Substitutions in a minibinder against an ester cyclase

The target is an ester cyclase from the Terrabacteria group, possibly a single domain of the protein. Its site combines helices, strands and loops, with hydrophobic side chains lying beside backbone groups available for hydrogen bonding.

Target sequence: MGTDIALRFYDVYNRQDVGLLDELLAADYVGEVNGTKIVGAAAAKEFIGAFLAGFPDVQYTVHDVVAQADKVVARWTATATHQGSFAGIEPTGKDVTMLGITIFQVAEGKIRGLWNNWDLFGLLQQLRSS

Starting 66-residue minibinder: SKMTRKEKMALAMELLDRGLEMAERGESGLTKNQAAQRLYEINQAFARNDDDEADRLLADFKSELQ

Co-folded model of the target and the binder:
């Protein structure tokens, strides 16, 4: 049950559907991405929407899932084409691979929070390499 | 001074490079991924037209590398 709710989060990216966050996120949702807090569904939509603008074809694949109590841990990779501005870098057309681990906290059938640590440096290195 | 957004992003990119170099030498309090996150957040603030926040983040990033 909690695993299903957590994994539906990737449908936000895979289906390019930020509106799904209104269904998935708790009212008191707080996400933390590489140490930065993102509070509430509106901020989450803005954050993910900006990512999708840079990488509209992104596809997440979840490789490992571990769940215990109210926590679900997903190890993932994602592939995309750099088709829009991202982090101040104009579209390069490069195919990129991203990787990370997200810990979801699930309560009452909703995602109450998450901790996402992902290799943003590795992505930027791919975009800036010749 | 009256730097444009483009010039501020160029500075942010320069700070990223400085941070990455310092991290490579073990001289930074930031990891490479943390430095990348700083650049990303500055760009995000400009993208939502929050220039005051972007300026604050840029100044903070500069301070972290001193």
């Amino acid at each position: 049950m909690g695993t299903d709710i957590a994994l539906r989060f990737y449908d936000v990216y895979n289906r390019q559907d930020v509106g799904l966050l209104d269904e998935l996120l708790a009212a008191d949702y707080v996400g933390e991405v590489n140490g930065t807090k993102i509070v509430g569904a509106a901020a989450a939509k803005e954050f993910i929407g900006a990512f999708l603008a840079g990488f509209p074809d992104v596809q997440y694949t979840v490789h490992d899932v571990v769940a215990q109590a109210d926590k679900v841990v997903a190890r993932w990779t994602a592939t995309a084409t750099h088709q829009g501005s991202f982090a101040g870098i104009e579209p390069t057309g490069k195919d990129v691979t991203m990787l990370g681990i997200t810990i979801f906290q699930v309560a009452e059938g909703k995602i109450r929070g998450l901790w996402n640590n992902w290799d943003l440096f590795g992505l930027l290195q791919q975009l800036r390499s010749s | 001074s009256k730097m444009t957004r483009k010039e501020k992003m160029a500075l942010a990119m320069e700070l990223l490079d400085r941070g990455l170099e310092m991290a490579e030498r073990g001289e930074s309090g930031l990891t490479k991924n943390q430095a990348a996150q700083r650049l990303y957040e500055i760009n995000q603030a400009f993208a939502r037209n929050d220039d005051d926040e972007a300026d604050r983040l840029l100044a903070d990033f500069k301070s972290e590398l001193q």

Every structure and binding outcome here is computed, not measured. At the start, the binder's second helix supplies most contacts, touching target residues that include N34, A87, L120 and F121, while its first helix reaches target F121 and R128. Each variant is made from the best design so far and compared with it.

Is the A36M+E41N+Q44I variant a stronger binder? No, it is predicted to be far weaker. All three positions lie on the second helix. Beforehand, A36 rests against target L120 and F121, E41 hydrogen bonds to target T36, and Q44 grazes target A50. The variant cannot be placed reliably on the target. Methionine may crowd a space suited to alanine, but no single substitution can be blamed.

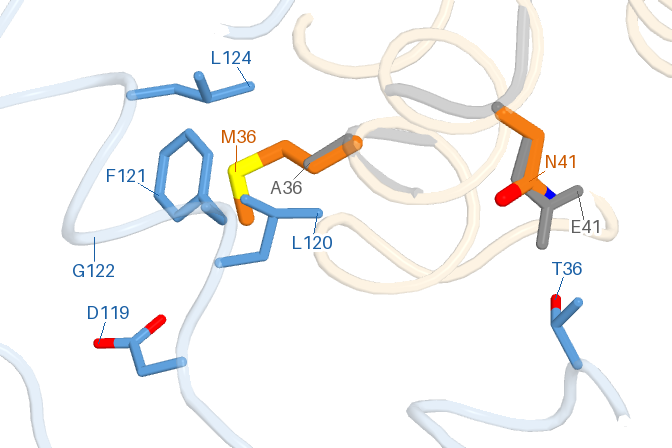
A36M+E41N overlaid on the earlier pose near target T36, L120 and F121, with old side chains gray, new ones orange and target residues blue. Only one of the repeated predictions is pictured each time, with dashes for its possible hydrogen bonds; only those that persist from model to model count as bonds in the text.

Does N33Q sacrifice binding strength? No, predicted strength improves, and N33Q is carried forward. On the second helix, N33 hydrogen bonds to the backbone of target W118, L120 and F121. Glutamine keeps the bonds to L120 and F121 and exchanges the W118 bond for one to target D119. Its extra methylene plausibly positions the amide better among these polar groups. Elsewhere, binder E41 stops packing against target T36.

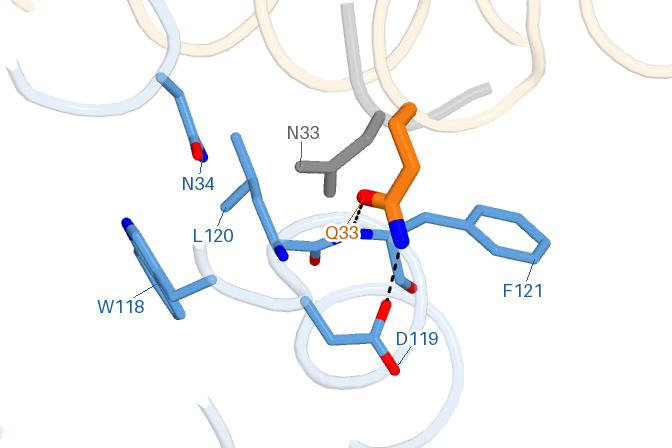
N33Q beside target N34, W118, D119, L120 and F121.

Would ordering K2N+E24Q+N43Q give me a better binder than I have now? No, a far worse one is expected. Binder K2, in a loop, and E24, on the first helix, make no lasting contact. N43, on the second helix, touches target A87 and hydrogen bonds to the backbone of G88. Disturbing that bond could contribute, but the variant yields no dependable complex in which to check.

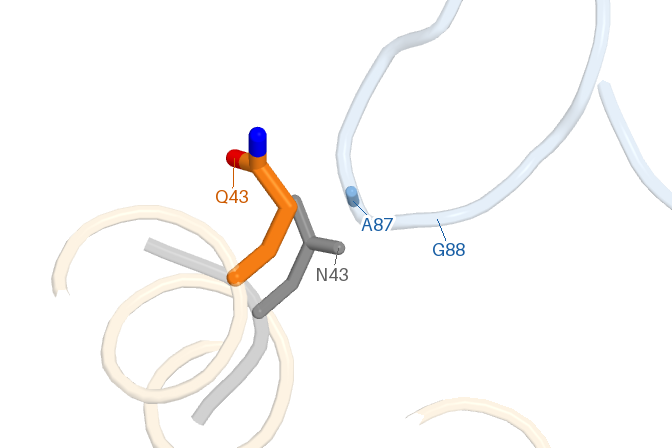
N43Q near target A87 and G88.

Is L20Y+Y40V+E41N favourable or unfavourable for binding? Strongly favourable, by prediction, and all three substitutions are kept. On the first helix, Y20 lies against target F121 as leucine does. On the second, V40 retains tyrosine's contacts with target F86 and L120 but gives up F47, while N41 preserves the hydrogen bond to target T36.

Binder L39 and R48 gain packing against target A87 and E46 respectively, although binder A36 loses target F121 and binder Q37 loses a hydrogen bond to T36. A smaller residue at position 40 may let the helix settle differently, but the gain belongs to the combination.

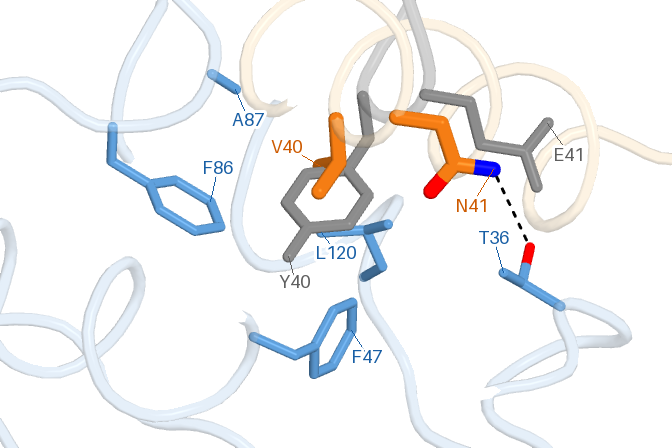
Y40V+E41N with target T36, F47, F86, A87 and L120.

Does the M9Y+Q37W+N43W variant retain less affinity than the best design so far? Yes, its computed affinity is far lower. M9, on the first helix, only brushes target A87 and G88. On the second, Q37 fits against target N34, T36 and L120, and N43 bonds to the target's G88 backbone. These bulky aromatic replacements may be hard to accommodate, though no trustworthy pose emerges to show where.

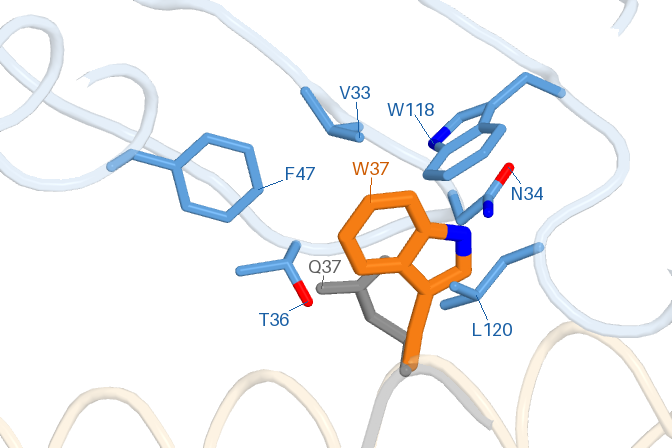
Q37W overlaid on the earlier pose near target V33, N34, T36, F47 and L120.

Is the variant with N43Q alone a stronger binder? No, it is modelled as weaker. Glutamine still touches target A87 but loses asparagine's hydrogen bond to the G88 backbone. Both side chains carry an amide, so in this setting the shorter one appears to hold it at a more suitable distance from the loop.

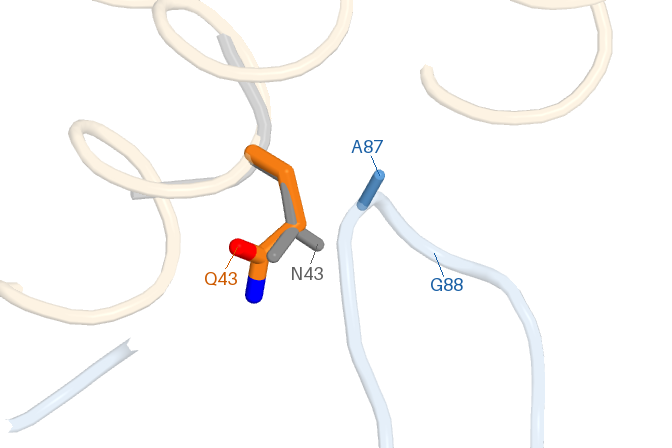
N43Q beside target A87 and G88.

Does Q37W+Q44T sacrifice binding strength? Yes, a great deal of predicted strength is lost. Tryptophan keeps target N34 and L120 and exchanges T36 for V33 and F47. Farther along the second helix, T44 loses glutamine's contacts with target F47 and A50. Binder V40 also leaves target F86, N41 loses its bond to target T36, and R48 stops packing against target E46. The large ring may displace the helix, threonine may be too short, or both.

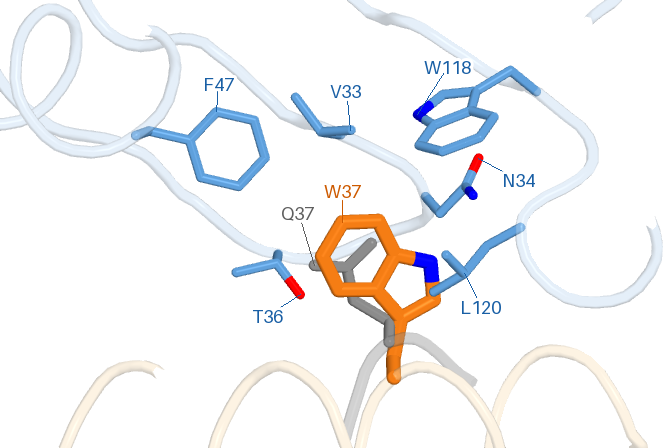
Q37W among target V33, N34, T36, F47, W118 and L120.

Would ordering M13F+Q44Y+R48E give me a better binder? No, the prediction is a far worse one, with no reliable placement. Beforehand, M13 on the first helix touches target I89 and R128, Q44 touches target F47 and A50, and R48 on the second helix forms a salt bridge with target E46. Reversing that charge could turn attraction into repulsion, and the new rings could crowd their neighbours, but these effects cannot be separated.

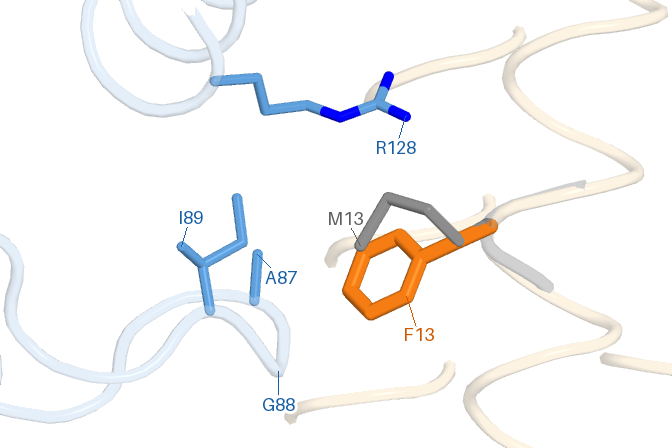
M13F overlaid on the earlier pose near target A87, G88, I89 and R128.

Is M9L+D17N+Q44E favourable or unfavourable for binding? It is computed to be highly unfavourable, and the bound arrangement is uncertain. Binder M9 has only glancing contact, but D17, also on the first helix, forms a salt bridge with target R128 that neutral asparagine cannot reproduce. Q44E introduces a charge where glutamine meets the nonpolar target F47 and A50. Either change could be costly.

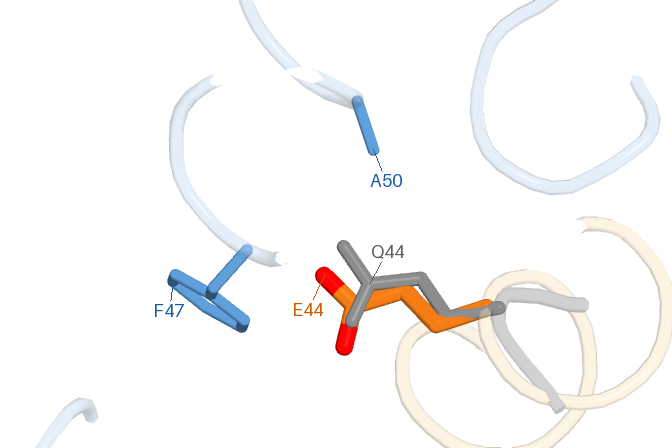
Q44E overlaid on the earlier pose near target F47 and A50.

Does the N43M variant retain less affinity than the best design so far? Yes, it is predicted to retain far less. Methionine's side chain cannot make asparagine's hydrogen bond to the target's G88 backbone. The binder adopts a different pose, with M43 against target D64, V73, R75 and I101. This suggests that a polar residue here helps hold the original placement.

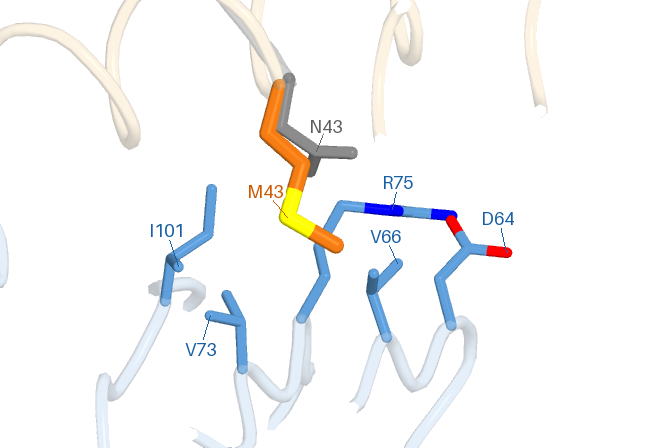
N43M near target D64, V73, R75 and I101, with the earlier binder overlaid on the variant's pose.

Is the L39Y+N43Q variant a stronger binder? Yes, it is predicted to be stronger, and both substitutions are carried forward. On the second helix, Y39 keeps leucine's contact with target A87, adds a hydrogen bond to its backbone and reaches target L124. Binder V40 gains contacts with both residues. Q43 again lacks the bond to target G88. Since N43Q alone sets the same parent design back, tyrosine appears to more than compensate, probably by gripping the loop at a neighbouring point.

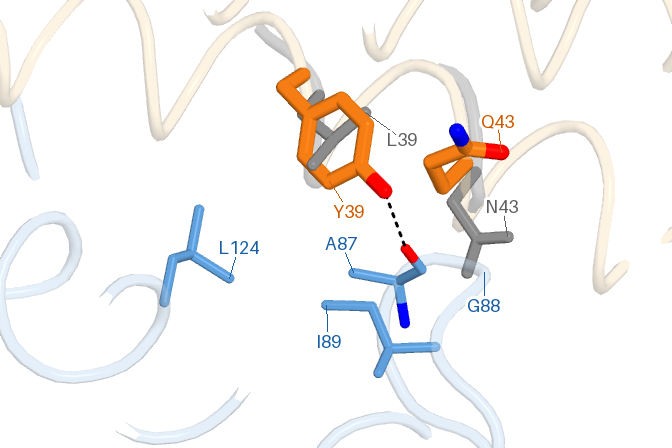
L39Y+N43Q with target A87, G88, I89 and L124.

Does V40F sacrifice binding strength? Yes, modelled strength falls. Phenylalanine keeps target A87 and L120, gains F47 and F86, and loses L124. Meanwhile binder Q33 loses its packing against target D119 and its bond to the L120 backbone, and binder R48 loses its salt bridge with target E46. The ring seems to gain local packing at the expense of polar contacts toward both ends of the helix.

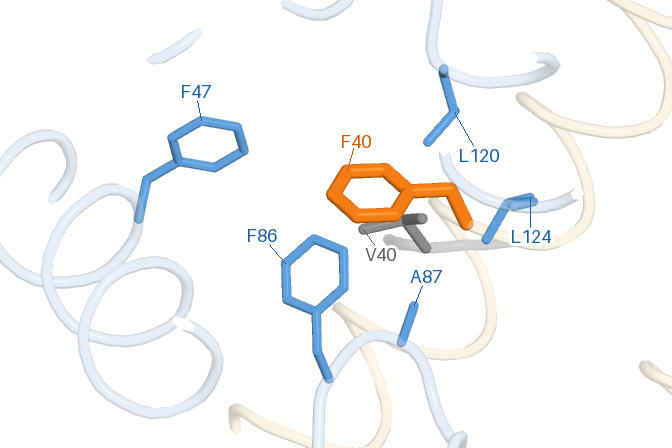
V40F among target F47, F86, A87, L120 and L124.

Would ordering E21A give me a better binder than I have now? No, a roughly equivalent one is expected, so E21 stays. Neither side chain at this first-helix position steadily touches the target. Binder Y39 loses contact with target L124, without an evident cost.

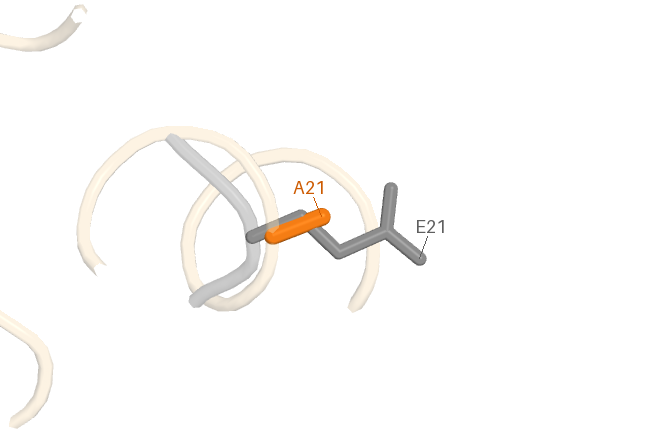
E21A, with no target residue close enough to draw.

Is S28V+A35V+S63A favourable or unfavourable for binding? Neither; it looks neutral in the prediction and is not kept. The positions lie in a binder loop, the second helix and the third helix respectively. None engages the target before or after, so the added hydrophobic character presumably finds no partner there.

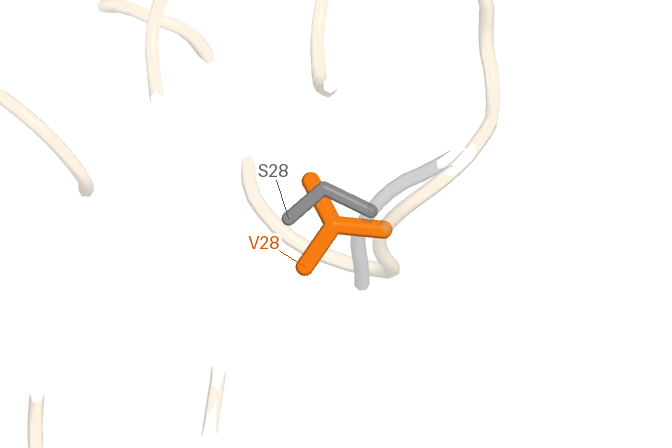
S28V, with no target residue near enough to show.

Does the S28V+G29A variant retain less affinity than the best design so far? No, its computed affinity is about the same, and the design stays unchanged. Both positions sit in the loop between the binder's first and second helices. Valine and alanine allow less backbone freedom than serine and glycine, but neither the old nor the new residues make sustained target contact.

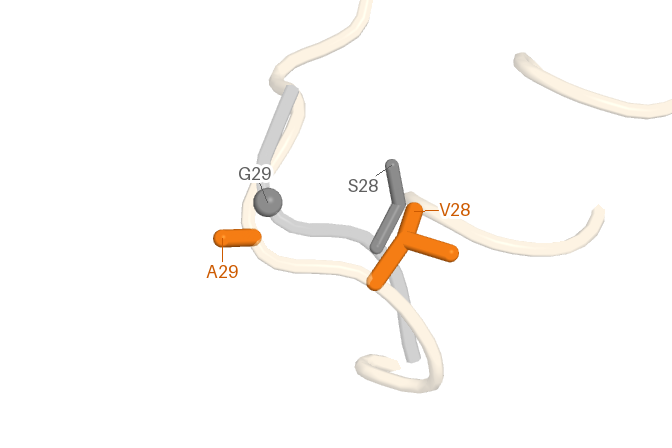
S28V+G29A, with no target residue close enough to appear.

Is the Y20A+F61L+K62E variant a stronger binder? Yes, it is modelled as stronger, and all three substitutions are kept. A20 still touches target F121, while positions 61 and 62 on the third helix remain out of contact. Binder L16 now meets target F121, Q33 meets target N34, and Q37 meets target F47. Packing of Y39 against target A87 and of R48 against target E46 is lost. Removing the ring at position 20 may let the first helix approach more closely, but the third-helix changes could also adjust the fold.

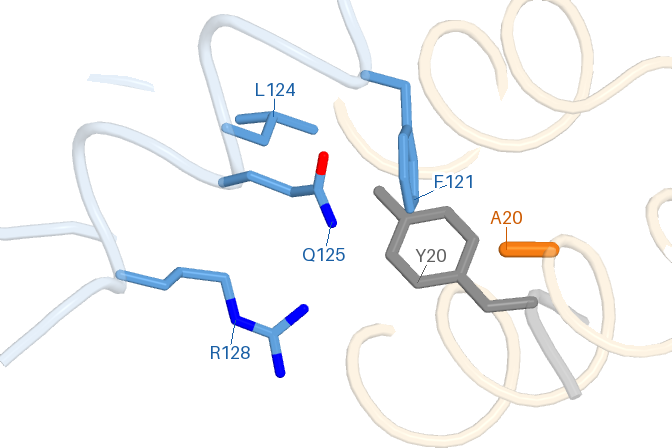
Y20A near target F121, L124, Q125 and R128.

The best design overall carries L20A+N33Q+L39Y+Y40V+E41N+N43Q+F61L+K62E relative to the start. It is predicted to bind far better than the starting design, and its interface is modelled with confidence.

Final sequence: SKMTRKEKMALAMELLDRGAEMAERGESGLTKQQAAQRYVNIQQAFARNDDDEADRLLADLESELQ

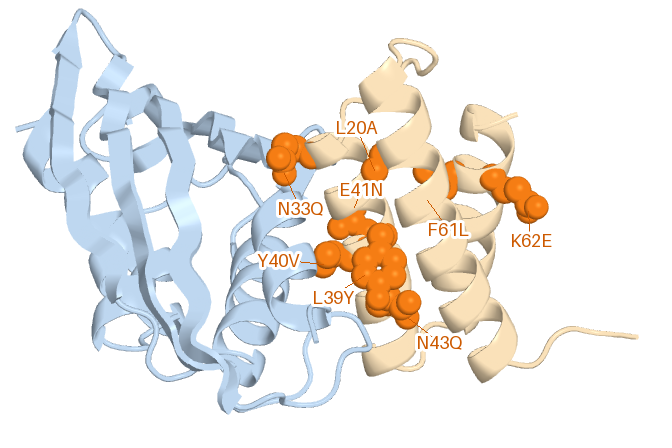
The whole final complex, with the target pale blue, the binder pale orange and side chains that differ from the start as orange spheres.

The predictions favour a second helix with compact nonpolar residues at its centre and hydrogen-bonding residues around them. Binder A36 and V40 together cover target F86, A87, L120, F121 and L124. Glutamine at 33 bonds to target D119 and the backbone of L120 and F121, and tyrosine at 39 bonds to the target's A87 backbone; these two substitutions have the clearest individual support. Binder Q37 and N41 offer amides to target N34 and T36. Position 43 also suits an amide, with asparagine preferred alongside L39 and glutamine accepted alongside Y39.

At the edges, the favoured design pairs binder D17 with target R128 and binder R48 with target E46. On the first helix, M13 lies against target R128, and L16 and A20 meet target F121.

The predictions argue against phenylalanine at binder position 40 and methionine at 43. Less certainly, because they appear only in combinations, they discourage added bulk at 13, 36 or 37, replacing Q44, and removing either salt bridge. Variants confined to the noncontacting positions 21, 28, 29, 35 and 63 leave predicted binding about the same.